The target is an mRNA interferase, a kind of bacterial toxin that cuts messenger RNA. The binding site combines a helical stretch near its C-terminus with neighboring strands, loops and part of another helix.

Target sequence: MDVHCGEIKRGEIYWVDFGKTKGSEQGGKRPALVVQNNIGNKHSPTTIVVAITSKRKPNLPTHVILEKDALNGLSSDSLVTCEQIKTIDKARLLDKIGEISPKKQKEVNRAMQISLQTLLMEHSC

Starting design, a minibinder of 77 residues: MSPRERRRVRRGMRRLRRRLRRARRRARRAGLDAVLVDEMLEILDMLLSQPAPELSEDQVDYLFSAGQDAIADVAAQ

Folding the sequences together gives this model.
């Protein structure tokens, strides 16, 4: 896969080259969802993404289910893990996979808000 | 983050909250949709009510990106 050379938009899904480790959960090439606003996407050398995985994970309020469909282009039902947020150089964006629906965008917005509130959420207490 | 960086981020959050409040007033006077602005204000009010919220640099980047997007959403209506 080659570096993506076109415009990128919030709500689009790309293969992303996370490279070797930087203490992150894992490296390599994986799907990710663009969550940065489009003014930033047009003018900044960086964007903001959240990880997408097809692996089963505990049901957390920071996770959004993406059933595979023609719009999102995913090969299997997947999970947007909104707590796995990363600001990346646009050079790490590879091929576009697809995009999420407006309904799923609202779910992601809510999950992102919840991830920002983690200090006020007492999961075990 | 250092105490100096935390203070800088809090000042930025207060400025963003003022901008969001202005966007909300404009939306209400004009009968526009303020849902994104309301959501961002709820988050910012909560974060600013804490003495030292622990946000990563990536989370700070997203917070300001999402706040700016909410303001632009009202302006585009």
């Amino acid at each position: 896969m080659d570096v993506h050379c076109g415009e990128i938009k919030r709500g689009e899904i790309y293969w992303v080259d996370f490279g070797k480790t930087k203490g992150s959960e894992q490296g390599g090439k994986r799907p990710a969802l663009v969550v940065q606003n489009n003014i930033g996407n047009k003018h900044s050398p960086t964007t903001i993404v959240v990880a997408i995985t097809s692996k089963r994970k505990p049901n957390l309020p920071t996770h959004v289910i993406l059933e595979k469909d023609a719009l999102n282009g995913l090969s299997s039902d997947s999970l947007v893990t909104c707590e796995q947020i990363k600001t990346i150089d646009k050079a790490r964006l590879l091929d576009k996979i697809g995009e999420i629906s407006p309904k799923k965008q609202k779910e992601v917005n809510r999950a992102m808000q919840i991830s920002l509130q983690t200090l006020l959420m007492e999961h075990s207490c | 983050m250092s105490p100096r960086e935390r203070r800088r981020v809090r000042r930025g959050m207060r400025r963003l909250r003022r901008r969001l409040r202005r966007a909300r007033r404009r939306a209400r006077r004009a009968g526009l949709d303020a849902v994104l602005v309301d959501e961002m204000l709820e988050i910012l009010d909560m974060l600013l009510s804490q003495p030292a919220p622990e946000l990563s640099e990536d989370q700070v980047d997203y917070l300001f990106s999402a706040g700016q997007d909410a303001i632009a959403d009202v302006a585009a209506q």

The binder's second helix lies against target Gln113, Gln117 and Leu120, while its third runs from target Lys86 and Thr87 across a nonpolar patch to Asn37 and Arg10. Each design below makes one replacement in the running best and is compared with it. All structures and outcomes are computed, and none is a laboratory measurement.

What does Gln59→Glu do in the binder's third helix?

Prediction: It is predicted to destabilize the complex greatly. Gln59 hydrogen-bonds to the backbone of target Ser115 and rests against Leu116, whereas the glutamate version cannot be placed reliably. Glutamate has a similar shape but is charged and lacks the amide's hydrogen-bond donor, and either difference could matter.

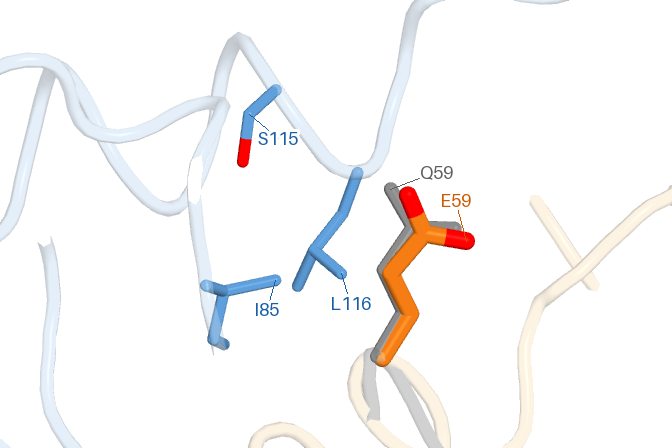
Gln59→Glu overlaid on the earlier pose, with the old side chain gray, the new one orange, and target Ile85, Ser115 and Leu116 blue. Here and below, any dashes link polar atoms that lie close in one sampled model; the text follows the consensus of the predictions, so the two can differ.

Farther along that helix, how does Asp69→Glu fare?

Prediction: The replacement is predicted to be helpful, and this design becomes the running best. Asp69 forms a salt bridge with target Arg10 and touches Asn37. Glutamate keeps both interactions and also packs against Arg10, although binder Ser65 loses a backbone hydrogen bond to Asn37. The extra carbon probably lets the acid meet the arginine more comfortably.

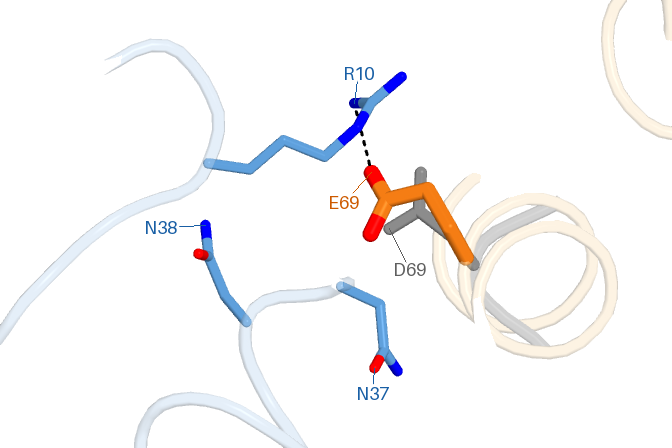
Asp69→Glu beside target Arg10, Asn37 and Asn38.

What follows from Leu63→Asn, also in the third helix?

Prediction: It is predicted to be very harmful. Leu63 only grazes target Leu116, yet with asparagine no dependable binding arrangement emerges. So small a contact hardly explains the loss. The leucine may help hold the binder's own helices together, a task for which a small polar residue is poorly suited.

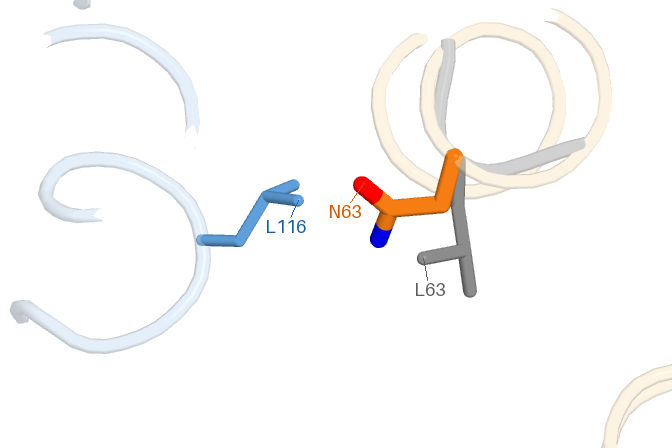
Leu63→Asn overlaid on the earlier pose, near target Leu116.

In the second helix, what is the effect of Glu39→Trp?

Prediction: Tryptophan is predicted to destabilize the complex severely. Glu39 lies against target Gln113 and hydrogen-bonds to it, and after the replacement the binder's position is uncertain. A bulky ring may fit this polar edge poorly, or the acid itself may be needed.

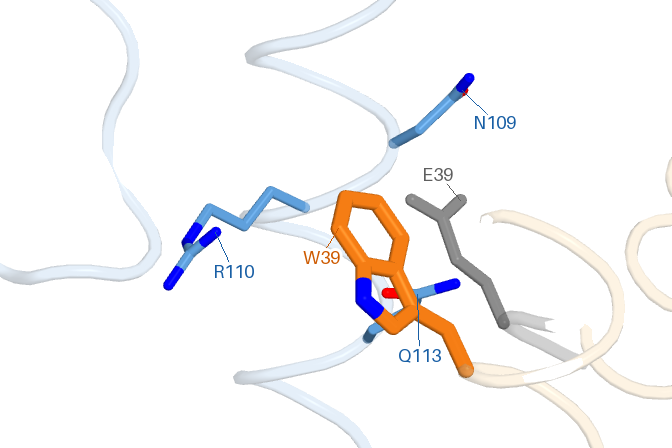
Glu39→Trp with target Asn109, Arg110 and Gln113.

One helical turn away, what about Ile43→Phe?

Prediction: This is predicted to be strongly harmful. Ile43 sits against target Gln113, while the phenylalanine design finds no convincing fit. Both residues are hydrophobic, so the size and rigidity of the ring are the likelier trouble.

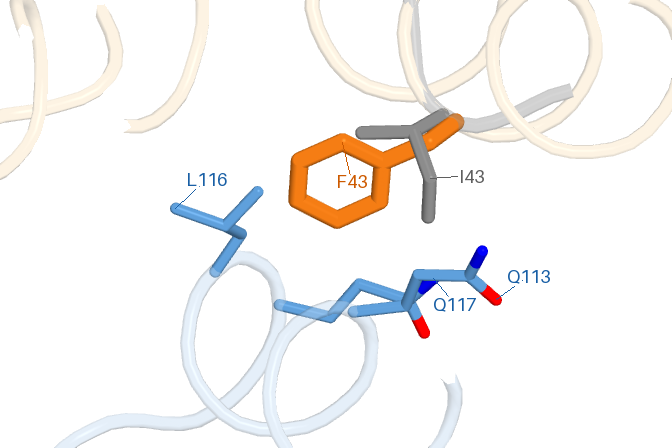
Ile43→Phe superimposed on the earlier pose, with target Gln113, Leu116 and Gln117.

How does the third helix take Tyr62→Val?

Prediction: The replacement is predicted to destabilize the complex sharply. Tyr62 covers the target's nonpolar patch at Val35, Ile85, Met112 and Leu116. With valine, the binder has no well-defined placement. Valine is probably too short to span those residues, and it is also a relatively poor helix former.

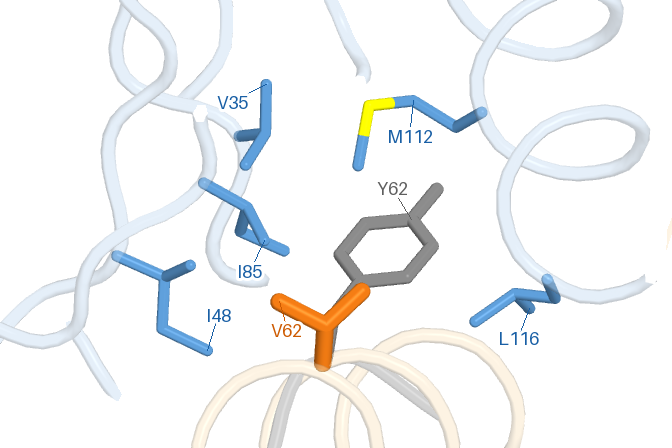
Tyr62→Val overlaid on the earlier pose, among target Val35, Ile48, Ile85, Met112 and Leu116.

What happens with Glu69→Leu?

Prediction: Leucine is predicted to be very harmful. Glu69 touches target Arg10 and Asn37 and pairs with the arginine's charge. Leucine cannot form that salt bridge, and no trustworthy bound structure results, which suggests that this end of the site favors an acid.

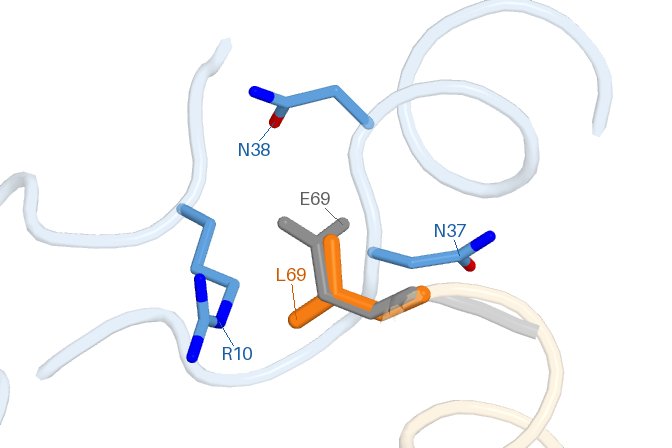
Glu69→Leu set on the earlier pose, beside target Arg10, Asn37 and Asn38.

And what of Glu69→Trp at the same position?

Prediction: It is predicted to be harmful, though less so than leucine. Tryptophan stays against target Asn37 but gives up the packing and salt bridge with Arg10. Meanwhile binder Ser65 gains hydrogen bonds to target Gln36 and Asn37, which may partly offset the loss. The running best keeps Glu69.

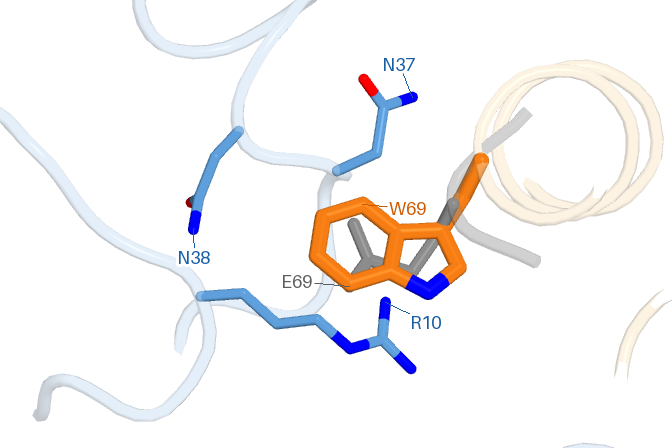
Glu69→Trp near target Arg10, Asn37 and Asn38.

How does Gln59→Leu compare with the running best?

Prediction: It is predicted to destabilize the complex greatly. Leucine might suit neighboring target Leu116, but it cannot reproduce glutamine's hydrogen bond to the Ser115 backbone, and the binder is no longer placed with confidence. Together with the glutamate result, this points to a preference for a neutral polar side chain.

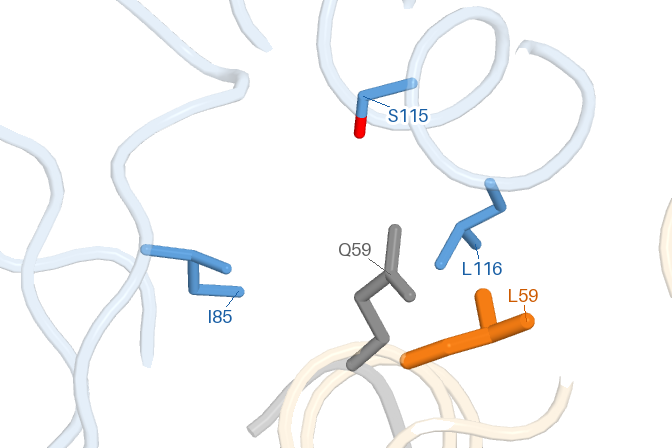
Gln59→Leu overlaid on the earlier pose, with target Ile85, Ser115 and Leu116.

What comes of Tyr62→Phe?

Prediction: This replacement is predicted to be highly harmful. Phenylalanine retains the ring that meets target Val35, Ile85, Met112 and Leu116, yet yields no reliable complex. Only the hydroxyl is gone, and it has no identified hydrogen bond to the target, so the contacts leave the result unexplained. An aromatic ring alone appears insufficient.

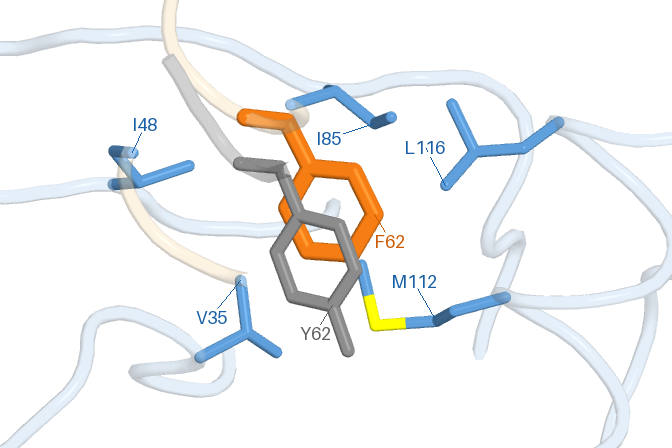
Tyr62→Phe among target Val35, Ile48, Ile85, Met112 and Leu116.

Near the start of the third helix, what does Asp58→Val do?

Prediction: Valine is predicted to destabilize the complex. Asp58 lies against target Ile85 and Lys86 and hydrogen-bonds to the backbone of Thr87. Valine touches all three but loses the bond. Along this strand, added nonpolar contact seems a poor trade for a partner to the backbone.

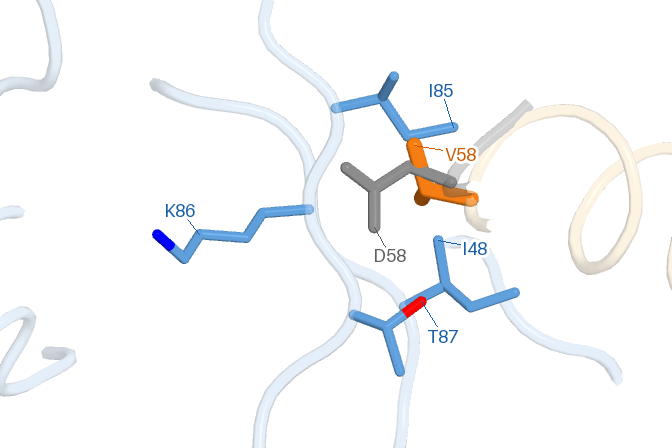
Asp58→Val beside target Ile48, Ile85, Lys86 and Thr87.

Back in the second helix, what comes of Ile43→Leu?

Prediction: It is predicted to stabilize the complex, and Leu43 joins Glu69 in the running best. Where isoleucine meets target Gln113, leucine meets Leu116, and binder Glu39 loses its hydrogen bond and packing with Gln113. Moving the side chain's branch outward may allow a better hydrophobic fit without phenylalanine's bulk. Leucine also favors helices more than isoleucine does.

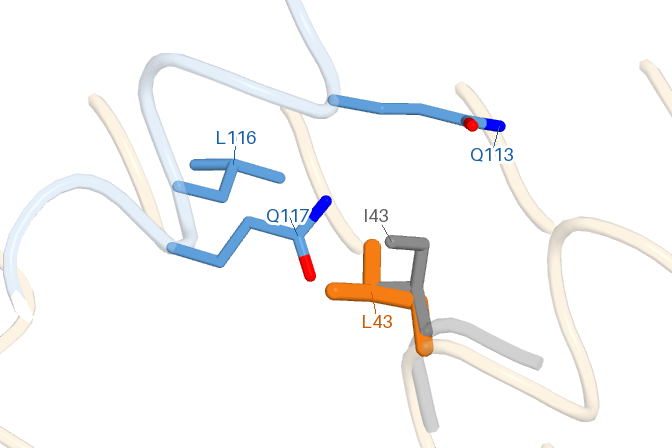
Ile43→Leu with target Gln113, Leu116 and Gln117.

With Leu43 in place, how does Glu39→Gly fare?

Prediction: Glycine is predicted to be very harmful. Glu39 now only brushes target Gln113, and glycine makes no lasting contact with the target. That difference seems too small to account for the outcome. Glycine's flexibility may loosen the helix, and the missing charge may also count.

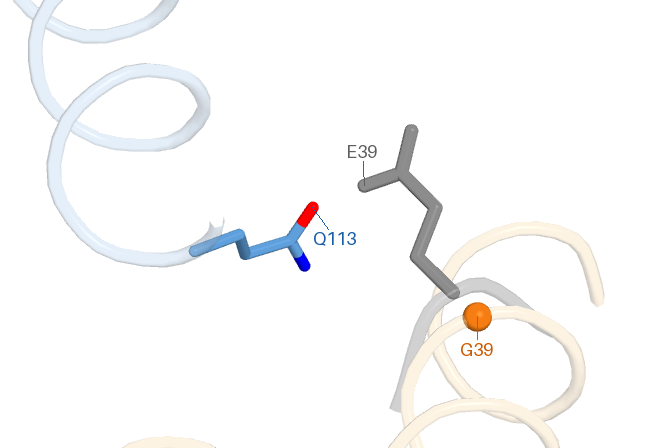
Glu39→Gly near target Gln113.

What if the replacement is Glu39→Asn instead?

Prediction: It is predicted to destabilize the complex strongly. In place of glutamate's faint contact, Asn39 packs against target Gln113 and forms a backbone hydrogen bond to it, but the binder shifts on the target. The local gains may come at the expense of the overall fit.

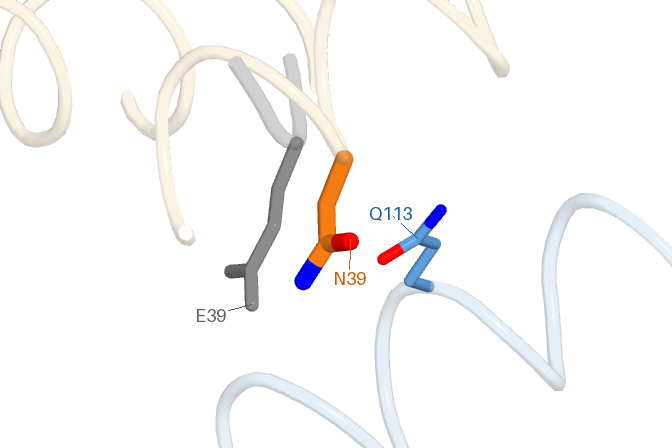
Glu39→Asn beside target Gln113.

And how does Glu39→Thr turn out?

Prediction: Threonine is predicted to be harmful, though less than glycine or asparagine. It makes fuller contact with target Gln113 than glutamate does, so contact alone does not explain the loss. Every replacement tried here removes a negative charge and lowers helix propensity, and either could be why glutamate is preferred.

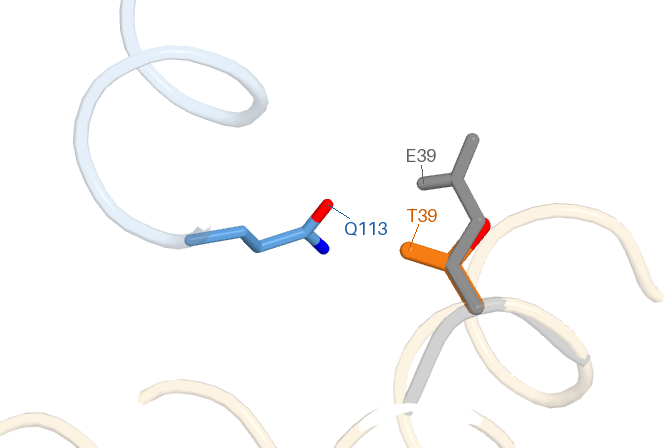
Glu39→Thr with target Gln113.

What is the effect of Tyr62→Arg in the third helix?

Prediction: Arginine is predicted to destabilize the complex severely. In the running best, Tyr62 contacts target Val35, Ile48, Ile85, Met112 and Leu116, while the arginine design has no settled position. Losing tyrosine's shape and bringing a charge onto a nonpolar surface are both likely to be costly.

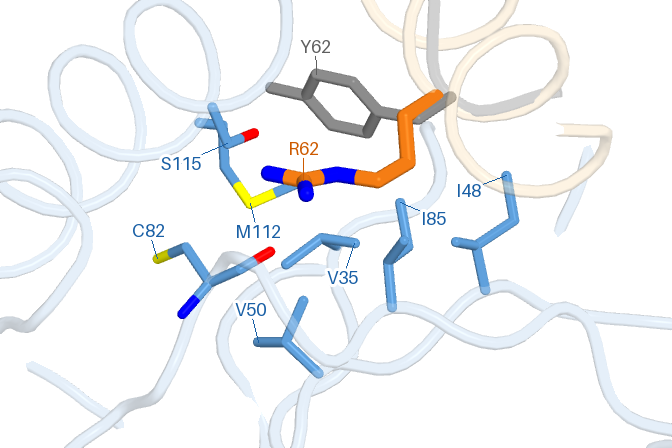
Tyr62→Arg overlaid on the earlier pose, among target Val35, Ile48, Val50, Cys82, Ile85, Met112 and Ser115.

Toward the end of the second helix, what does Leu47→Val do?

Prediction: It is predicted to be helpful and is carried into the running best. Leu47 makes only glancing contact with target Leu116, whereas valine settles against Leu120. Farther away, binder Leu36 now touches target Asn109, and binder Glu39 gains a salt bridge with Arg110 and a backbone hydrogen bond to Gln113. The smaller side chain may let the whole helix seat better.

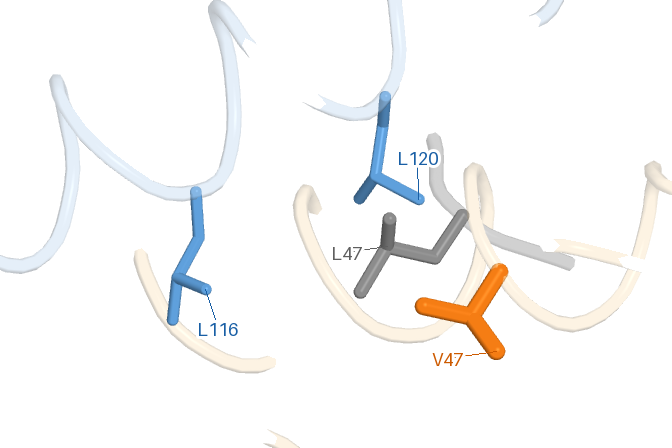
Leu47→Val beside target Leu116 and Leu120.

On this background, what happens with Tyr62→Ala?

Prediction: Alanine is predicted to be very harmful. Tyrosine still spans target Val35, Ile85, Met112 and Leu116, and without it the bound arrangement becomes unreliable. A lone methyl group presumably leaves most of that patch uncovered.

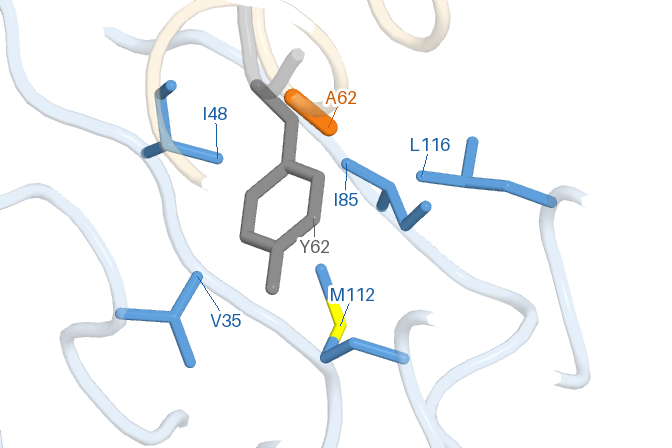
Tyr62→Ala among target Val35, Ile48, Ile85, Met112 and Leu116.

The best design overall carries Ile43→Leu + Leu47→Val + Asp69→Glu. Together these replacements are predicted to stabilize the complex greatly relative to the start, and the interface is modelled with confidence.

Final sequence: MSPRERRRVRRGMRRLRRRLRRARRRARRAGLDAVLVDEMLELLDMVLSQPAPELSEDQVDYLFSAGQEAIADVAAQ

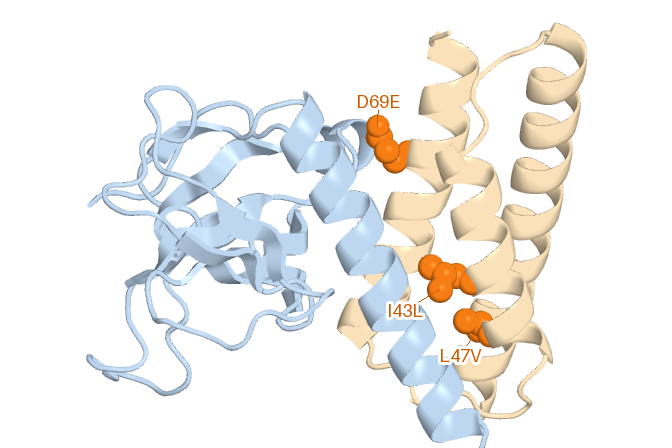
The whole final complex, with the target pale blue, the binder pale orange, and the side chains that differ from the start as orange spheres.

Against this target, the predictions favor a third helix that lays tyrosine at binder position 62 over the patch formed by target Val35, Ile85, Met112 and Leu116. Smaller residues, arginine and even phenylalanine all fare far worse. Around it, they favor aspartate at binder position 58 for the backbone of target Thr87, glutamine at 59 and leucine at 63 beside target Leu116, and glutamate at 69 to pair with target Arg10.

On the binder's second helix, they favor aliphatic side chains of modest size: leucine at 43 against target Gln113, Leu116 and Gln117, and valine at 47 against target Leu120. Glutamate is preferred at binder position 39, where it can reach target Arg110. Binder Met46 against target Leu120, and binder Asp61 and Ser65 bonding to target Thr87 and Asn37 respectively, also belong to the modelled interface, though their importance is untested. The predictions argue against trading the polar residues at 39, 58, 59 and 69 for hydrophobic ones, putting an acid at 59 or a bulky ring at 43, and assuming that a residue with little target contact is free to change.